# Side-chain variants of a minibinder against a Nocardia Asp23 family protein

## The target surface

The binder covers a surface of the Nocardia Asp23 family protein made of an exposed β-strand edge, the loop that follows it, and a neighbouring leucine-rich helical patch. The 92-residue minibinder pairs its second strand with that edge, while its helices and loops reach the surrounding residues.

Target sequence: MTADELIDRIVAAIDAVDGLRPTVPAGVALPDWVPRLGPHSAVDVAAEAVEIRVTATALPLPPLLDRLSAAVKEILAPTPWAAARLRIVVTDLDAGALDTTGRDDSRPAVS

Starting binder: SNHSKIIEHVYSYYEYRERKREIRKEIRKQKDYNFYLFEFELEGGTVVILIFRVKKSLGLSVEEVKELVMRLFFADKNYKNVKILRVKITKL

Backbone model:
């Protein structure tokens, strides 16, 4: 398995967790001639470490992060990266995430 | 109802790092808000790094903002407790 194939599988694992997505930089600091970054930019693979950057679209975080961690560890296990440190960084929160953690107890005036 | 909008996420952490000087100027223009950088380090190496703004008119202390963020992000009655090793809060 190549590093590119590994990154593809990790991005797919992030997408499979309902409530997470890969963090894609806006590219505001990039020159006009640089192509926009895709979801693969959320994953850095090195011999000793795999870093994954995610945006939360739901809360609370622990169950989402546990599911992602478990899925990525399964992906890494049969590869040369089996012993790599896994580092998950939550860098952003989607606006809708805060709506899902509070029980909305507003009561409609009309049913 | 806008109950869940007391705390607003703004700026990606990586955007803040790249454009720190420019973003600080933007923050100074938003005089109605306090801005906080929260860093949570969890057991197992996971890190949560987020920037929030909170309206000054709410009169919330840093400790009150921290408790709200902790409750919203990590309190899950149906999930075994996650160990938070460190919390660092920087007012921007």

Every structure and effect described here is a computed prediction, with nothing measured in the laboratory. Each round places one mutation in the template, the best design up to that point.

## Binder loops and the first helix

Round 1 introduces p.His3Leu in the binder's N-terminal loop, where histidine has no steady contact with the target. The mutation is expected to leave the complex about as stable, and the starting design remains the template. Leucine finds no lasting partner either, which probably explains the indifference.

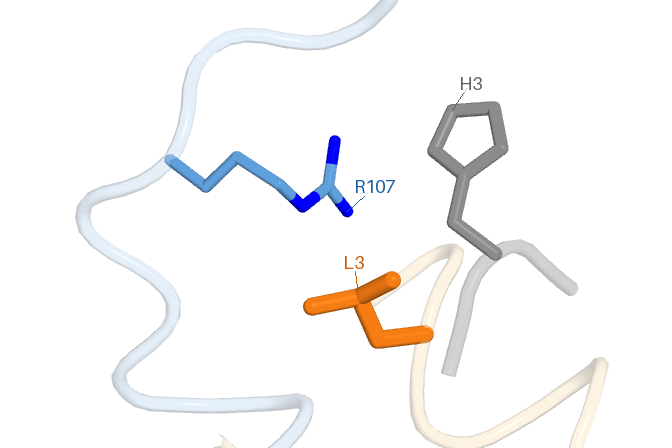
The p.His3Leu site near target Arg107, with the old binder laid onto the new pose, the old side chain gray, the new one orange and target residues blue. The close-ups each come from a single predicted structure, whose polar contacts are dashed; the text goes by what most predictions agree on, which may be fewer bonds.

Round 2 makes p.Ala75Gly at a loop residue that grazes target Pro60. For this variant the predicted strength of binding grows, and it becomes the template. Glycine also only grazes Pro60, but the pose shifts: binder Phe52 meets target Leu93 and binder Leu72 meets target Leu98, while binder Val82 leaves target Pro62. Glycine's backbone freedom may let the binder settle against these leucines.

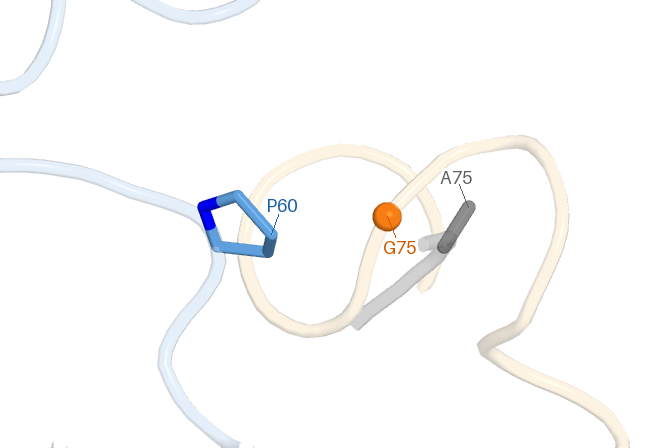
The p.Ala75Gly site beside target Pro60.

Round 3 tests p.Tyr13Asn in the first helix, where the tyrosine shares a backbone hydrogen bond with target Thr91. Modelled binding is weaker than the template's, so tyrosine stays. The bond survives, and the contacts do not explain the loss. One possibility is that asparagine, a poor helix former, unsettles this segment.

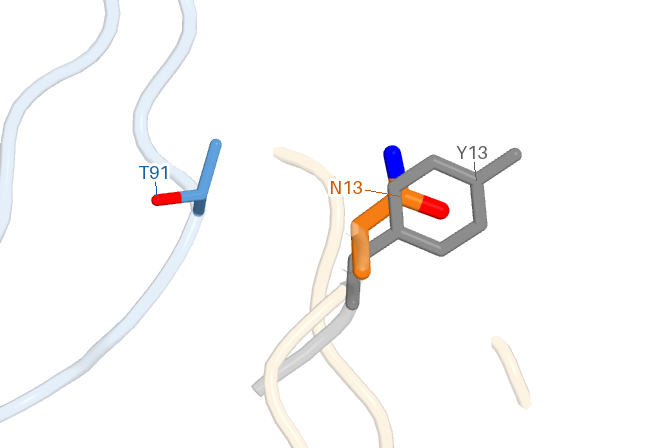
The p.Tyr13Asn site with target Thr91.

## The strands and the second helix

Round 4 places p.Leu42Trp in the first strand, where leucine lightly brushes target Leu65. Compared with the template, this binder shows a large loss of predicted affinity and is set aside. Tryptophan does rest against Leu65, so added contact alone is no guide here. Its bulk may disturb the binder's own packing.

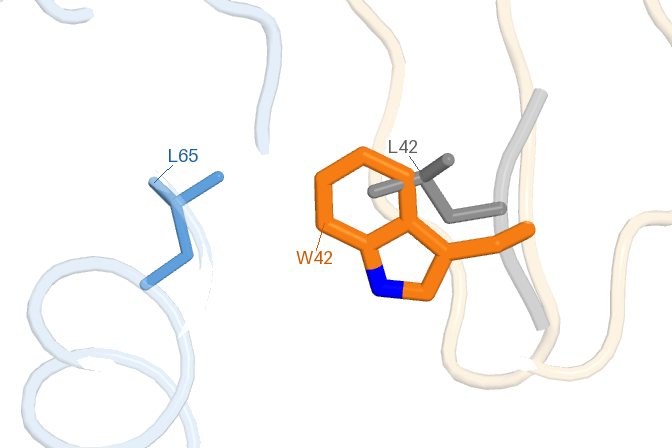
The p.Leu42Trp site with target Leu65.

Round 5 makes p.Phe73Arg in the second helix. The phenylalanine lies against target Leu59, Leu61 and Leu93 and shares a backbone hydrogen bond with Leu61. Computed binding deteriorates sharply, and the mutation is dropped. Arginine keeps that bond and still touches Leu59 and Leu93, but loses the packing against Leu61. Other contacts rearrange, with some gained, while binder Phe52 and Leu72 lose their target leucine partners. A charged group probably suits this nonpolar patch poorly.

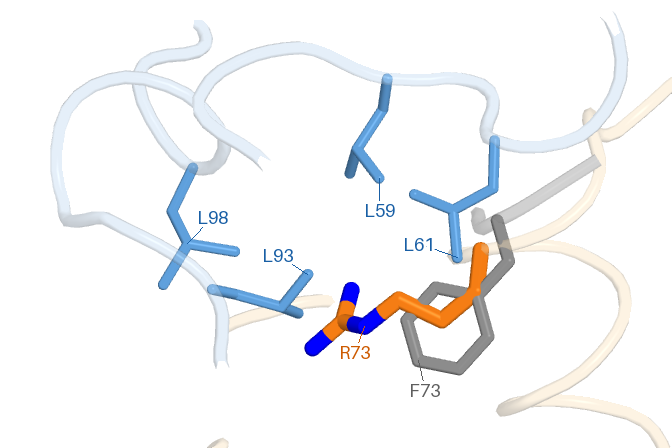
The p.Phe73Arg site among target Leu59, Leu61, Leu93 and Leu98.

Round 6 introduces p.Ile49Arg in the second strand, where isoleucine contacts target Val89 and pairs through its backbone with target Val90. The mutation is expected to weaken the complex and is not kept. The pairing holds, but the Val89 contact disappears and arginine sits close to target Arg87. Lost packing and charge repulsion may both contribute.

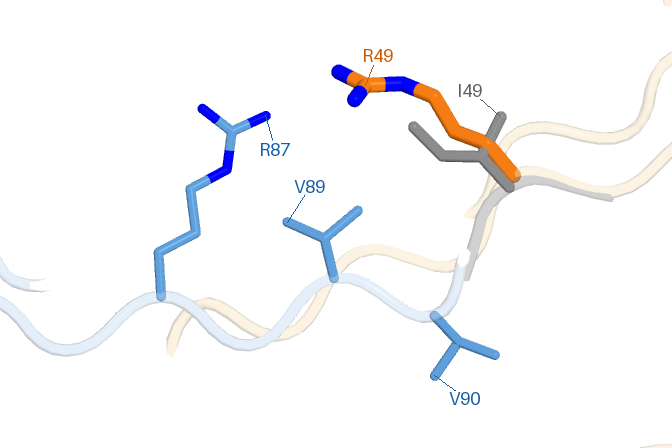
The p.Ile49Arg site with target Arg87, Val89 and Val90.

Round 7 tests p.Thr46Tyr on the same strand, where threonine touches target Leu65 and Ile88. The predicted strength of binding grows, and Tyr46 joins Gly75 in the template. Tyrosine keeps both contacts, reaches target Asp66 and Ser69, and hydrogen-bonds to the Asp66 side chain and the backbone of Leu65 and Asp66. Binder Gly45 also gains a backbone bond to target Ile88. A ring tipped with a hydroxyl seems well matched to a nonpolar surface with a polar rim.

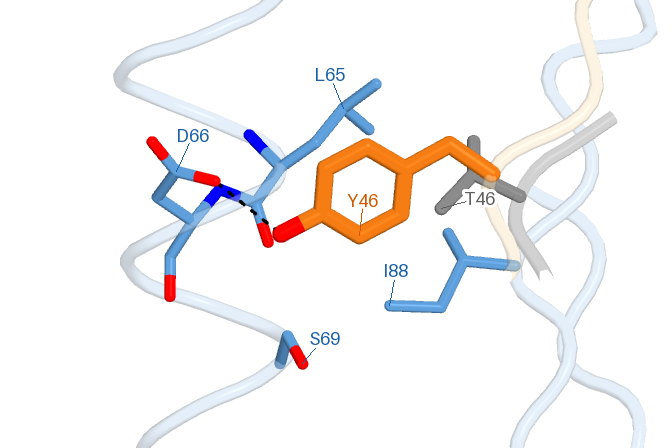
The p.Thr46Tyr site with target Leu65, Asp66, Ser69 and Ile88.

Round 8 assesses p.Leu50Asn, replacing a strand leucine that rests on target Thr91, Asp92 and Leu93. Modelled binding is on par with the template's, and leucine is retained. Asparagine only skims those residues and target Val90, suggesting that close packing here is dispensable.

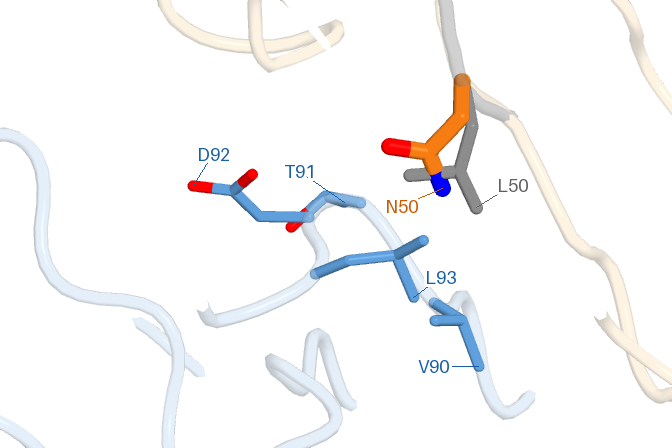
The p.Leu50Asn site along target Val90, Thr91, Asp92 and Leu93.

Round 9 makes p.Val48Glu in the middle of the paired strand, where valine sits against target Leu61 and Val90. Relative to the template, this binder shows a large loss of predicted affinity and is discarded. It cannot be placed reliably on the target, so its contacts are unknown. The likely cost is burying a carboxylate among hydrophobic side chains.

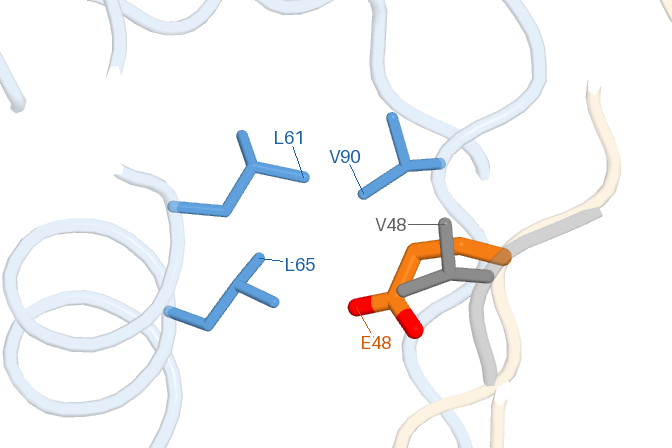
The p.Val48Glu site with target Leu61, Leu65 and Val90.

## The N-terminal loop and the helices

Round 10 introduces p.Lys5Thr at a loop position with no persistent target contact. Computed binding remains comparable, and the template stands. Threonine is equally unengaged, consistent with a position outside the interface.

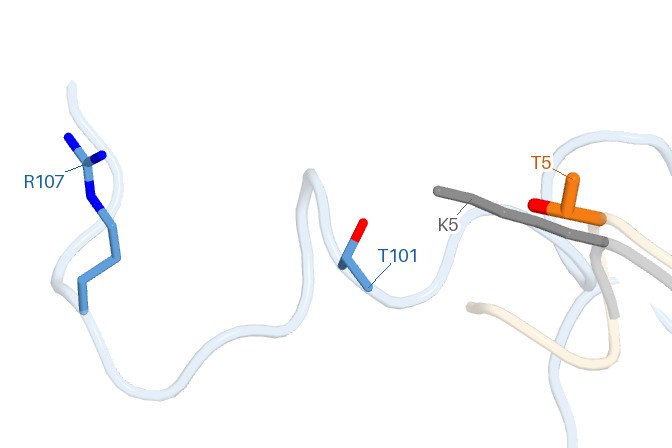
The p.Lys5Thr site with target Thr101 and Arg107.

Round 11 tests p.Tyr13Met, returning to the tyrosine whose backbone bonds to target Thr91. The mutation is expected to leave the strength of the complex essentially unchanged and is not adopted. The bond persists, although binder Ile49 loses its contact with target Val89. Since methionine is tolerated and asparagine is not, the position may need a sizeable, largely nonpolar residue compatible with a helix, with the ring optional.

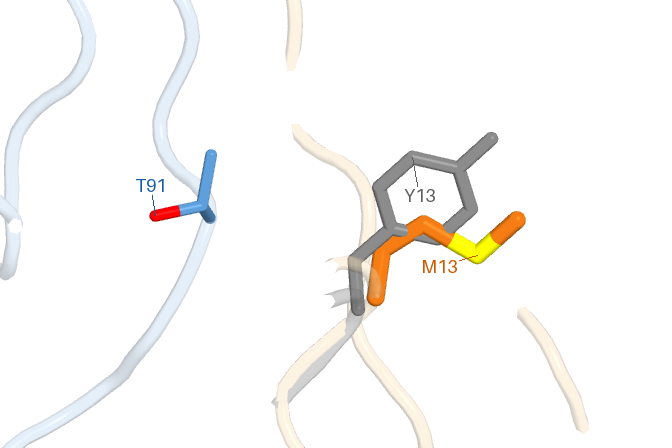
The p.Tyr13Met site with target Thr91.

Round 12 makes p.Tyr14Phe. This tyrosine lies against target Thr23, Arg53 and Thr91 and hydrogen-bonds to Arg53. The predicted strength of binding holds steady, and the template is unchanged. Phenylalanine preserves the packing without the hydrogen bond, so the hydroxyl appears to add little.

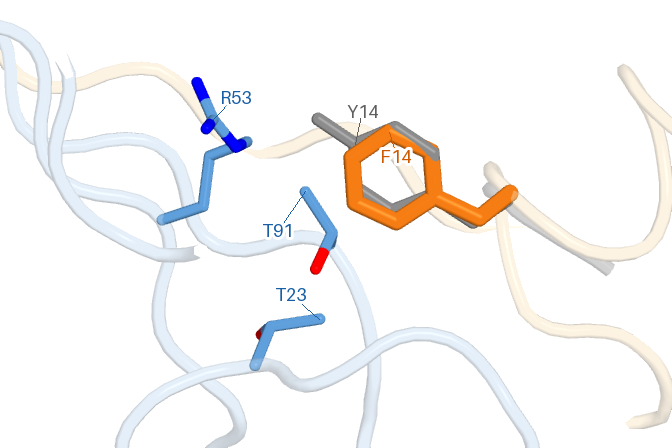
The p.Tyr14Phe site with target Thr23, Arg53 and Thr91.

Round 13 assesses p.Phe73Leu. In the current template, the phenylalanine touches target Leu61 and Leu93 and retains its backbone bond to Leu61. Modelled binding is stronger than the template's, and the mutation is carried forward. Leucine keeps both interactions with Leu61 but no longer reaches Leu93, and binder Leu50 loses its contact with target Thr91. These contacts do not explain the gain. A smaller side chain may fit more easily while staying nonpolar, unlike arginine.

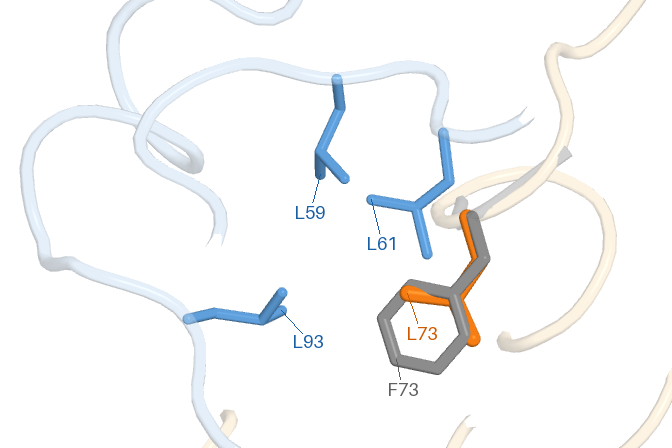
The p.Phe73Leu site among target Leu59, Leu61 and Leu93.

## The paired strand and outer loops

Round 14 introduces p.Val47Arg, where valine contacts target Val89 and pairs through its backbone with target Ile88 and Val90. Compared with the template, this binder shows no appreciable change in predicted affinity, so valine stays. Arginine approaches the like charge of target Arg87 but keeps the pairing and the Val89 contact. That retained packing may distinguish it from p.Ile49Arg.

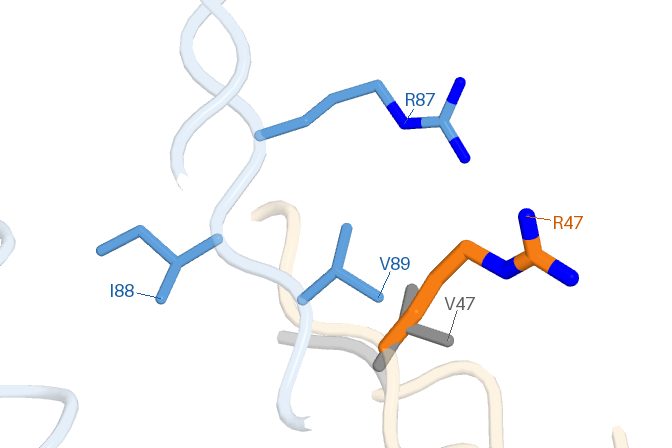
The p.Val47Arg site with target Arg87, Ile88 and Val89.

Round 15 makes p.Asn2Thr near the binder's N terminus, where asparagine has no stable target partner. Computed binding remains comparable, and the mutation is not kept. Threonine also stays free, and a new contact between binder Leu72 and target Thr101 brings no evident benefit.

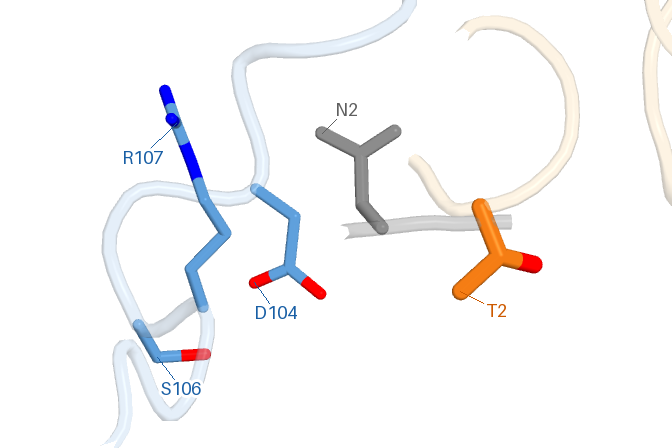
The p.Asn2Thr site with target Asp104, Ser106 and Arg107.

Round 16 tests p.Lys77Glu, reversing the charge of a loop residue that makes no regular target contact. The complex is expected to be about as stable, and the template keeps lysine. Glutamate forms no steady contact either, so charge here probably matters little.

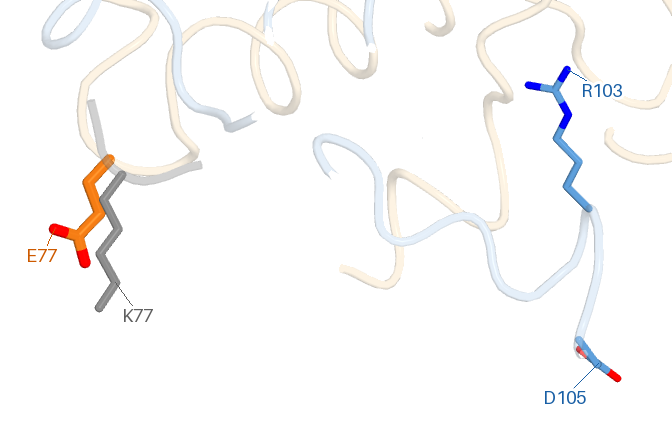
The p.Lys77Glu site with target Arg103 and Asp105.

## The whole interface

The best design of the series carries p.Thr46Tyr/p.Phe73Leu/p.Ala75Gly. It is predicted to bind far better than the starting design, and its interface is modelled with confidence.

Final binder: SNHSKIIEHVYSYYEYRERKREIRKEIRKQKDYNFYLFEFELEGGYVVILIFRVKKSLGLSVEEVKELVMRLLFGDKNYKNVKILRVKITKL

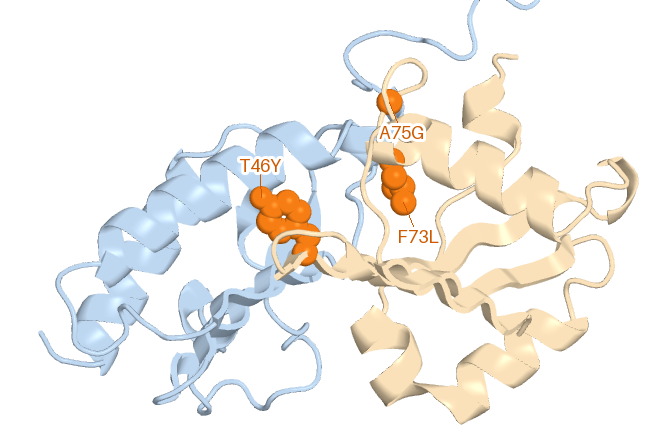
The final complex, with the target pale blue, the binder pale orange and the p.Thr46Tyr/p.Phe73Leu/p.Ala75Gly sites as orange spheres.

The predictions favor a binder whose residues 45 to 49 pair with the target backbone at Ile88 and Val90. On that strand, they favor tyrosine at 46 to span target Leu65, Asp66 and Ser69, a nonpolar residue such as valine at 48 against target Leu61 and Val90, and one such as isoleucine at 49 against target Val89. Nearby, they favor leucine at binder position 73, against target Leu61, and glycine at loop position 75. In the binder's first helix, tyrosine or methionine serves at 13, and either tyrosine or phenylalanine at 14.

Binder positions 2, 3, 5, 47, 50 and 77 tolerate the substitutions tried. The predictions argue against glutamate at 48, arginine at 49 or 73, tryptophan at 42 and asparagine at 13. Most broadly, they disfavor a charged side chain that displaces nonpolar packing on the target's leucines and valines.